The starting design is an 80-residue helical minibinder set against a bacterial carrier domain-containing protein.

Target sequence: MRPQSEDELADLIINWVRENKQTNGSTPVAINRETDLLKSGLLDSFGFIDLIVFIESHNGFKVELTDVDPEEFSVVRGLSRIVMRNHE

Starting design: SVEETLERLRRVMLRIARAKPENYEDLFKELREIEKELDPVKKALVRVFLLDVRHGEPGLEARAERVMRRIEEHQRRKSQ

The two are predicted to dock like this:
């Protein structure tokens, strides 16, 4: 249930996005740790919030993005790193 | 204009910060329309504010103003 590492969280994010993305065969071929979830258009207007809520339910703590650079938290690897830092 | 869009955005975000949750639906609809005029970075910053709203954070007016300052800074750099 709770991810133990950035890598486990990144996999969780990637899997969630694959199941919830707004795409029908015209999107980037791969969703990976370098994918920018916002610039790619994979998530709709509220899809990013849904992802964060999903992450919070699996981590058991609130995700704080208020002072985080959007260019960092919009990328799978960056978001994973931020969330695992906030775990402490 | 971009300036008019950002003024509308600031106004709606402050109205959300001051509103009771039962009044959010119409305000969120208005915000969604404004977001269609925003680039992805500005959309992400709006989402930071909305997450604060969903969490029930105290001081939502100050948080909305902080987010708007970040949006305006991004726009200033983009236009340089």
């Amino acid at each position: 249930m709770r991810p133990q590492s950035e890598d486990e969280l990144a996999d969780l994010i990637i899997n969630w996005v694959r199941e919830n993305k707004q795409t029908n065969g015209s999107t980037p071929v791969a969703i990976n740790r370098e994918t920018d979830l916002l610039k790619s258009g994979l998530l709709d207007s509220f899809g990013f919030i849904d992802l964060i809520v999903f992450i919070e339910s699996h981590n058991g703590f609130k995700v704080e993005l208020t002072d985080v650079d959007p260019e960092e938290f919009s990328v799978v690897r960056g978001l994973s790193r931020i969330v695992m830092r906030n775990h402490e | 204009s971009v300036e008019e869009t950002l003024e509308r955005l600031r106004r709606v975000m402050l109205r959300i910060a001051r509103a009771k949750p039962e009044n959010y639906e119409d305000l969120f609809k208005e915000l969604r329309e404004i977001e269609k005029e925003l680039d992805p970075v500005k959309k992400a910053l709006v989402r930071v504010f909305l997450l604060d709203v969903r969490h029930g954070e105290p001081g939502l007016e100050a948080r909305a103003e902080r987010v708007m300052r970040r949006i305006e800074e991004h726009q200033r750099r983009k236009s340089q």

Helix 3 makes most of the interface, laying A44, L45, V48 and L51 across a hydrophobic surface that includes the target's I52, L65, P70 and F73. On one side, helix 2 reaches target F46; on the other, helix 4 meets the target loop around T66 and D67. All structures and binding effects here are computed estimates that experiments would have to confirm. Substitutions are always in the binder, and the starting design is the first running best.

## Design 1: L51→F

L51, on helix 3, rests against target I52. Phenylalanine here is predicted to destabilize the complex greatly and is dropped. No reliable binding pose emerges, perhaps because the rigid ring cannot fit where leucine sits.

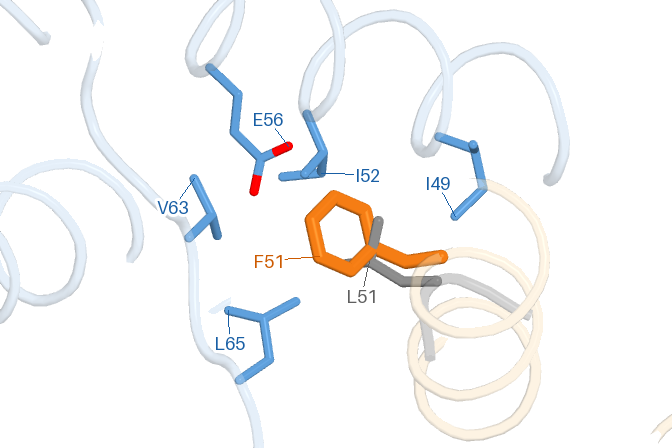
L51→F near target I49, I52 and L65, with the old side chain gray, the new one orange and target residues blue. These views use one predicted model apiece and draw its polar contacts as dashes; the discussion ignores those that don't recur across predictions.

## Design 2: R32→E/P40→M

R32 on helix 2 lies against target F46, and P40 on helix 3 against target K39. The pair brings a large predicted loss and is set aside. With the binder's placement uncertain, the charge reversal cannot be separated from the loss of proline's rigidity.

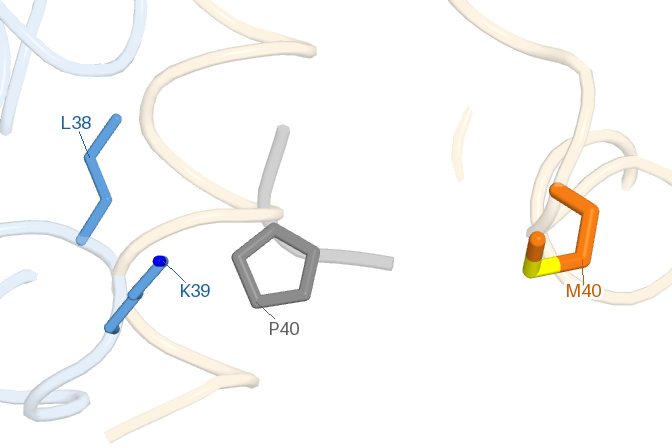
P40→M, laid onto the earlier design's pose, beside target L38 and K39.

## Design 3: D52→L/R70→I

D52 on helix 3 sits near the like-charged target E64. R70 on helix 4 hydrogen-bonds to the backbone of target T66 and V68 and touches target D67. This design is predicted to bind far worse and has no dependable pose. Losing arginine's hydrogen bonds may outweigh any relief of repulsion, though either substitution could be responsible.

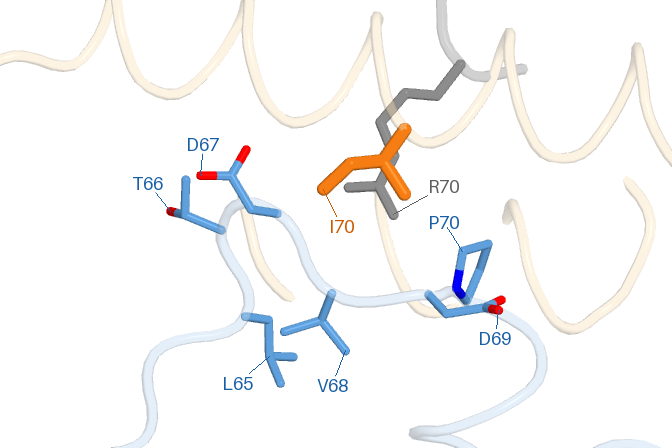
R70→I beside the target stretch from L65 to P70.

## Design 4: L50→A/D52→K

On helix 3, L50 contacts target F46, while D52 neighbors target E64. Replacing both is expected to hurt badly, so the starting design stays. No convincing pose shows whether lysine finds the target's glutamate; reduced hydrophobic contact at position 50 is one possible cause.

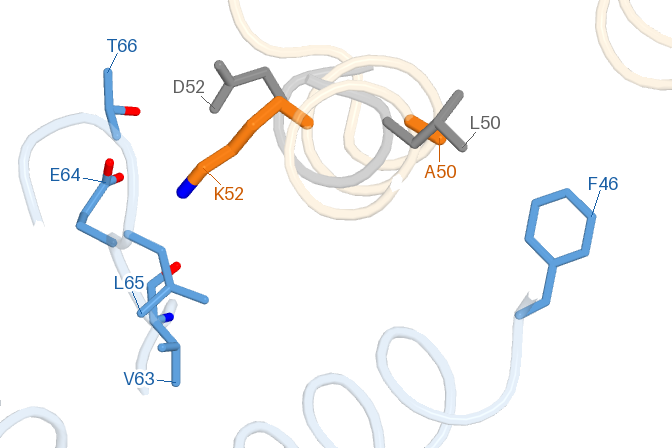
L50→A/D52→K, laid onto the earlier design's pose, near target F46 and E64.

## Design 5: R54→W

R54, on helix 3, only grazes target I49 and V53. Tryptophan is predicted to stabilize the complex and enters the running best.

Its broad ring settles on both residues, probably suiting this nonpolar patch better than a charged group does. Elsewhere, binder F28 meets target F46, while binder V41 and L50 lose packing contacts and binder R47 loses its hydrogen bond to the target S45 backbone.

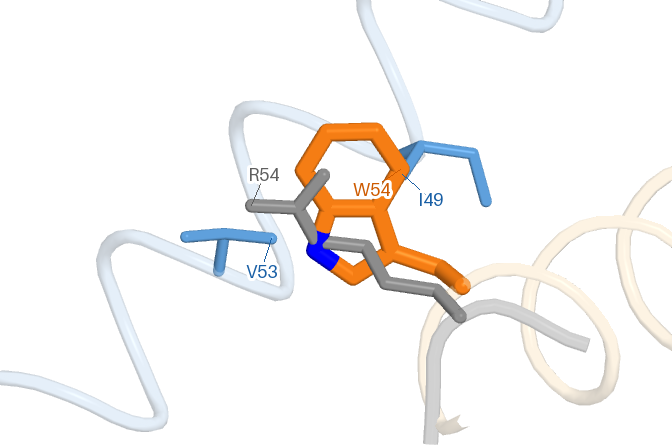
R54→W beside target I49 and V53.

## Design 6: A44→L/R63→M

A44 on helix 3 nestles against target P70 and F73, and R63 on helix 4 brushes target T66. The result is a large predicted loss, and neither substitution is kept. The pose is unresolved, but leucine may overfill the space that alanine occupies.

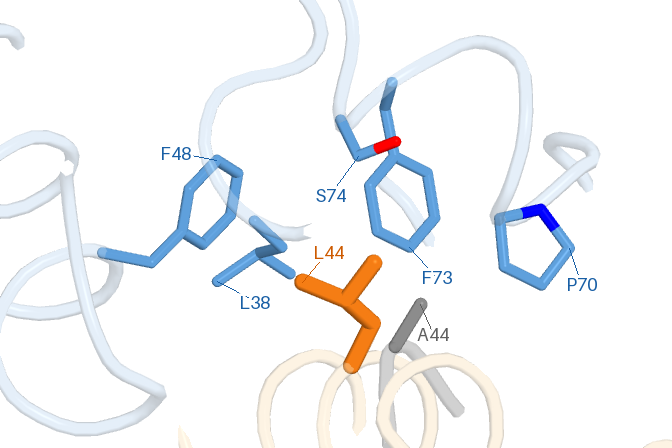
A44→L among target L38, F48, P70 and F73.

## Design 7: H55→Y

H55, on helix 3, hydrogen-bonds to target E56 and lies against it and target K62. With tyrosine the design is predicted to bind far worse, so histidine stays. No trustworthy pose is found; the longer aromatic side chain may not fit this polar edge.

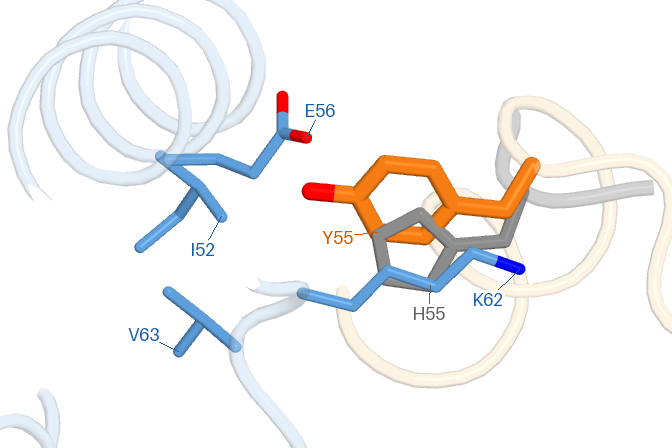
H55→Y near target I52, E56, K62 and V63.

## Design 8: R63→Q

R63 on helix 4 makes only glancing contact with target T66. Glutamine is expected to hurt and is not kept. It holds no lasting contact with the target. So small a contact change explains little, though arginine's charge may help near this acidic target loop.

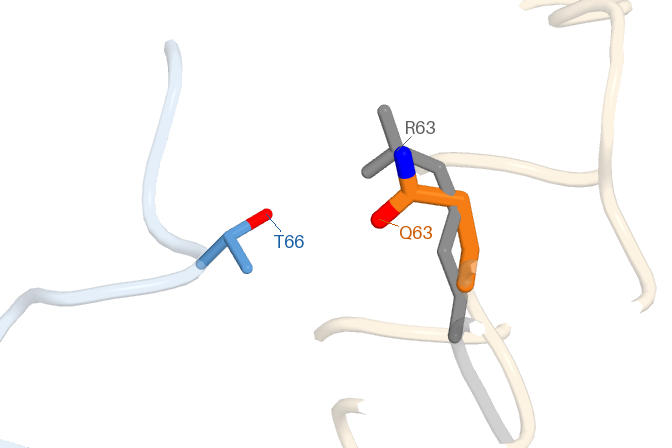
R63→Q beside target T66.

## Design 9: E35→D/R66→H

E35 on helix 2 hydrogen-bonds to target S45, and R66 on helix 4 skims target T66 and D67. Together the substitutions give a large predicted gain, and both are carried forward.

D35 now lies against target F46, and H66 hydrogen-bonds to target D67. Binder L31, R32 and V41 gain contacts, while binder F28 and R47 lose some. Better seating of both flanking helices is plausible, but this design cannot apportion the credit.

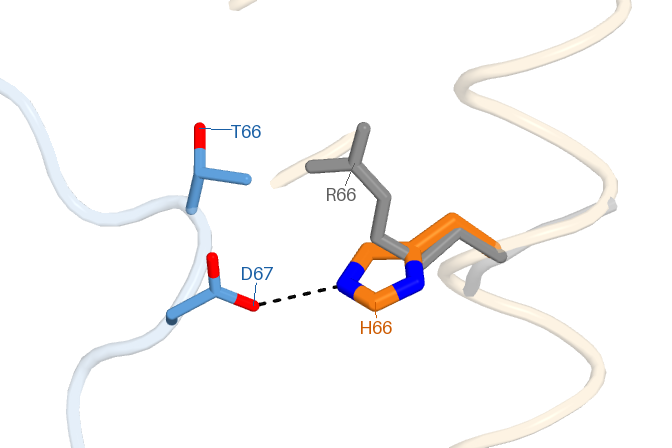
R66→H beside target T66 and D67.

## Design 10: R47→A

R47 on helix 3 stretches across target L38, F46, F48 and I49 and hydrogen-bonds to the target S45 backbone. Trimming it to alanine is expected to help, making this the running best.

A47 fits against target S45, F48 and I49. Binder F28 regains target F46, and binder D35 bonds to the target S45 backbone, despite nearing the like-charged target D44. Removing a bulky, charged side chain probably lets the surfaces fit more closely.

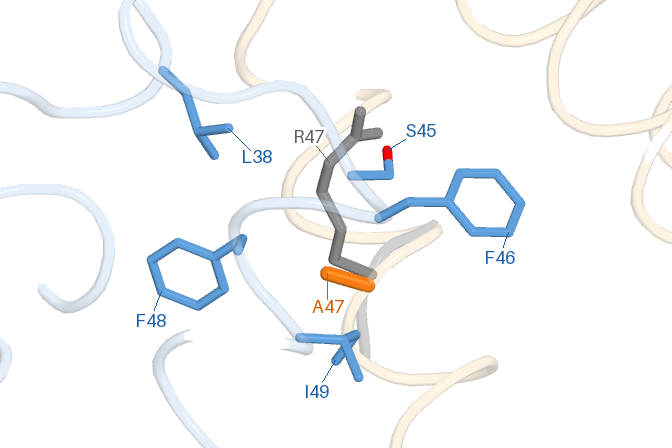
R47→A among target L38, S45, F46, F48 and I49.

## Design 11: E57→K/S79→Q

The binder's loop residue E57 forms a salt bridge with target K62 but also sits near target E64. S79 on helix 4 has no persistent target contact. Predicted binding is about the same, and the running best stands. K57 pairs with target E64, apparently trading one salt bridge for another, while Q79 remains unengaged.

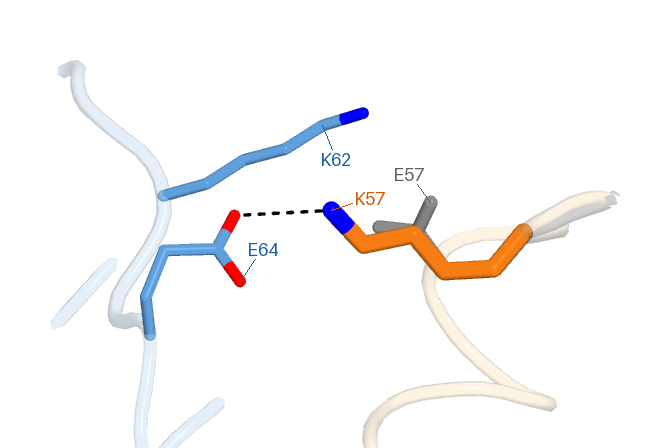
E57→K near target K62 and E64.

## Design 12: H66→K

H66 on helix 4 hydrogen-bonds to target D67. Lysine is predicted to be neutral and is not adopted. It forms a salt bridge with that aspartate, while binder R70 stops packing against it, so the two effects may cancel.

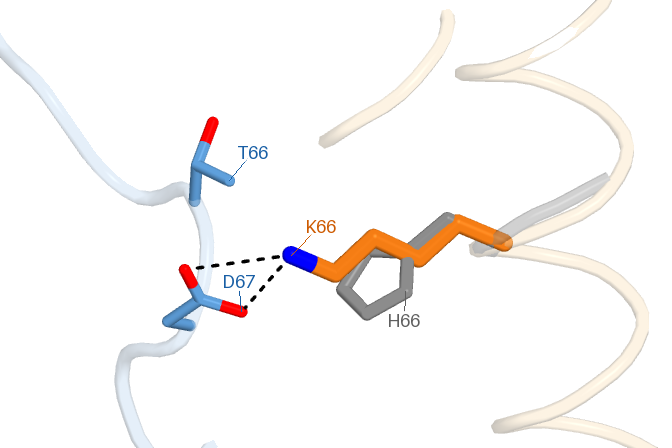
H66→K beside target T66 and D67.

## Design 13: A47→N

A47 on helix 3 sits against target S45, F48 and I49. Asparagine is predicted to destabilize the complex severely, so alanine stays. N47 touches the same residues, but target S45 loses its backbone hydrogen bond to binder D35 and its packing with binder V46 and L50. The amide, less able than a long arginine to reach solvent, may wedge the surfaces apart.

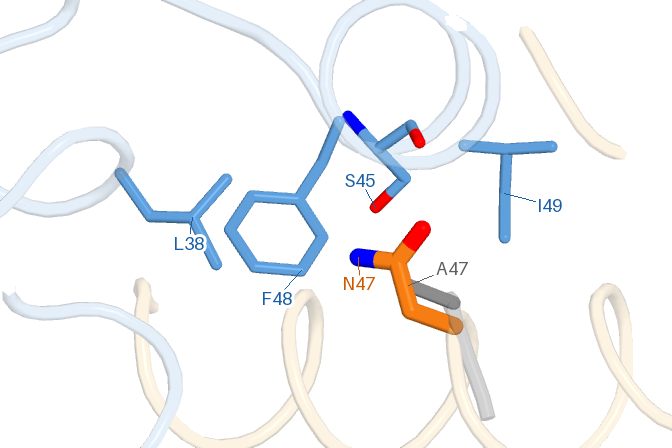
A47→N among target L38, S45, F48 and I49.

## Design 14: E57→N

In the binder's loop, E57 is attracted by target K62 and repelled by target E64. Asparagine leaves expected binding essentially unchanged and is not kept. It scarcely reaches target K62, suggesting that losing attraction and repulsion together costs little.

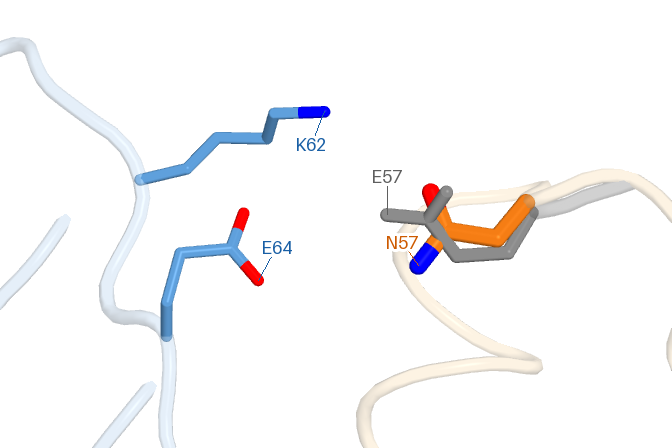
E57→N near target K62 and E64.

## Design 15: V46→A/L51→V

On helix 3, V46 touches target S45, and L51 contacts target I49, I52 and L65. Shrinking both brings no clear predicted gain or loss, and the running best holds.

A46 only brushes target S45, and V51 keeps target I49 and I52 but loses target L65. Target I49 also swaps contact with binder A47 for binder W54, so modest repacking may compensate.

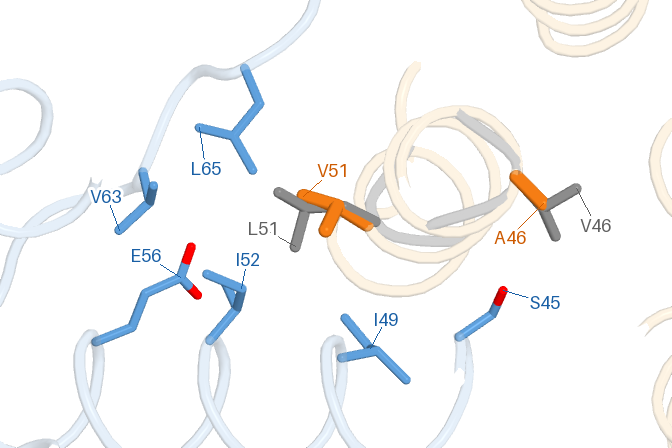
V46→A/L51→V near target S45, I49, I52 and L65.

## Design 16: L51→P

L51 spans target I49, I52 and L65 from within helix 3. Proline is expected to hurt greatly and is discarded. It retains only target I49, and although binder W54 gains contact there, binder F28, D35 and L50 all lose interactions. Lacking a backbone NH, proline probably distorts the central helix.

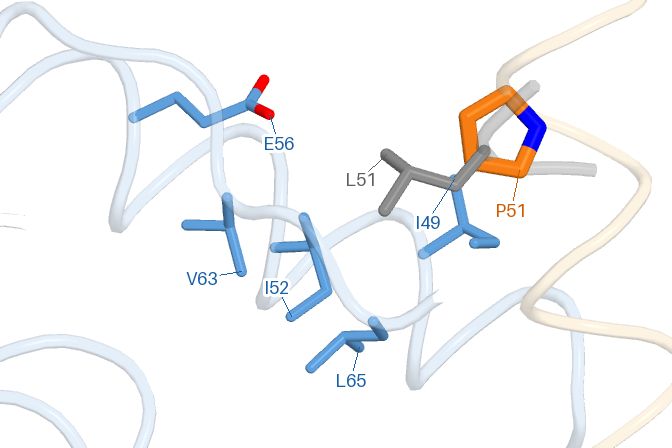
L51→P near target I49, I52 and L65.

## Design 17: A47→G

The methyl group of binder A47 meets target S45, F48 and I49. With glycine the design is predicted to bind about equally well, and alanine is retained. G47 makes only faint contact with target S45 and I49, which suggests that smallness matters more here than the methyl's packing.

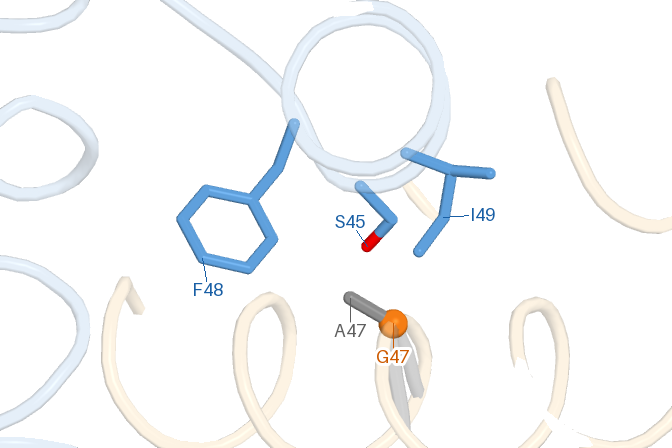
A47→G beside target S45, F48 and I49.

## Design 18: D35→E

D35 on helix 2 hydrogen-bonds to the side chain and backbone of target S45, close to target D44. Restoring glutamate has little predicted effect, so aspartate stays. E35 keeps those bonds and the nearby like charge, and rests against both residues. This hints that R66→H drove the gain in design 9, although position 47 has changed since then.

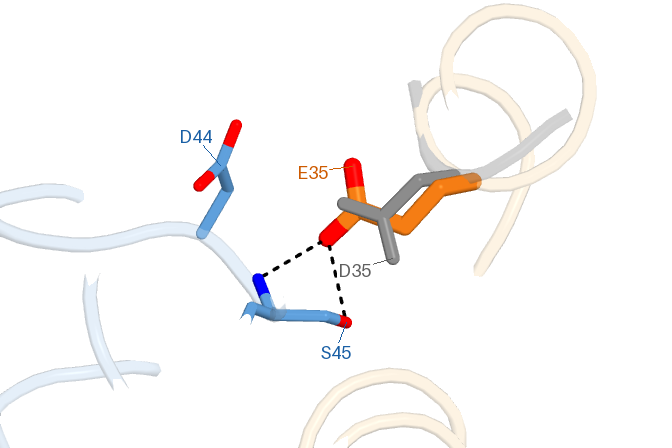
D35→E beside target D44 and S45.

## Design 19: H55→Q

H55 on helix 3 hydrogen-bonds to target E56 and touches target K62. Glutamine is expected neither to help nor to hurt, and is not adopted. It preserves both interactions and adds a hydrogen bond to the target V63 backbone, so a moderately sized polar side chain seems sufficient.

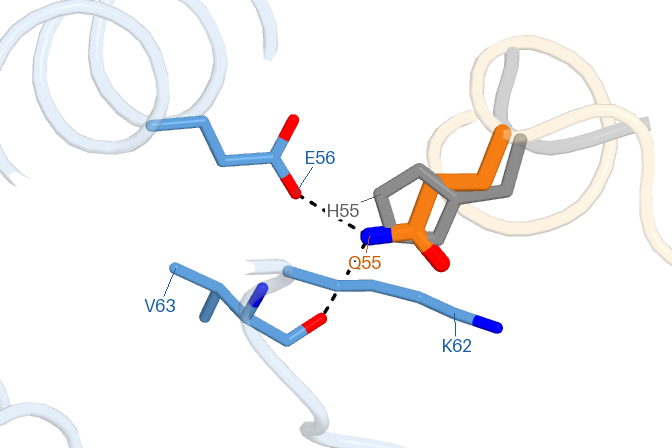
H55→Q near target E56, K62 and V63.

## What the target wants

The overall best is design 10, which carries E35→D/R47→A/R54→W/R66→H and is predicted to bind far better than the start.

Final sequence: SVEETLERLRRVMLRIARAKPENYEDLFKELREIDKELDPVKKALVAVFLLDVWHGEPGLEARAEHVMRRIEEHQRRKSQ

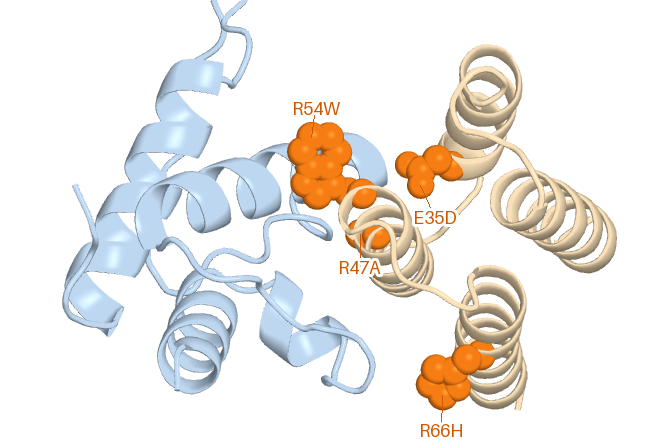
The final complex, with the target pale blue, the binder pale orange and side chains that differ from the start as orange spheres.

The predictions favor an unbroken helix 3 with a closely fitted nonpolar face. That means alanine or glycine at binder position 47, an aliphatic residue at 51 against target I49 and I52, and tryptophan at 54 over target V53. Binder A44, V48 and L50 complete this face, although none is tested alone.

At the edges, they favor polar partners: aspartate or glutamate at binder position 35 for target S45, histidine or glutamine at 55 for target E56, and histidine or lysine at 66 for target D67. Binder R63 is worth keeping, as probably is R70, while position 57 tolerates either charge or none.

The substitutions to avoid, by these predictions, are asparagine or arginine at 47, phenylalanine or proline at 51, and tyrosine at 55.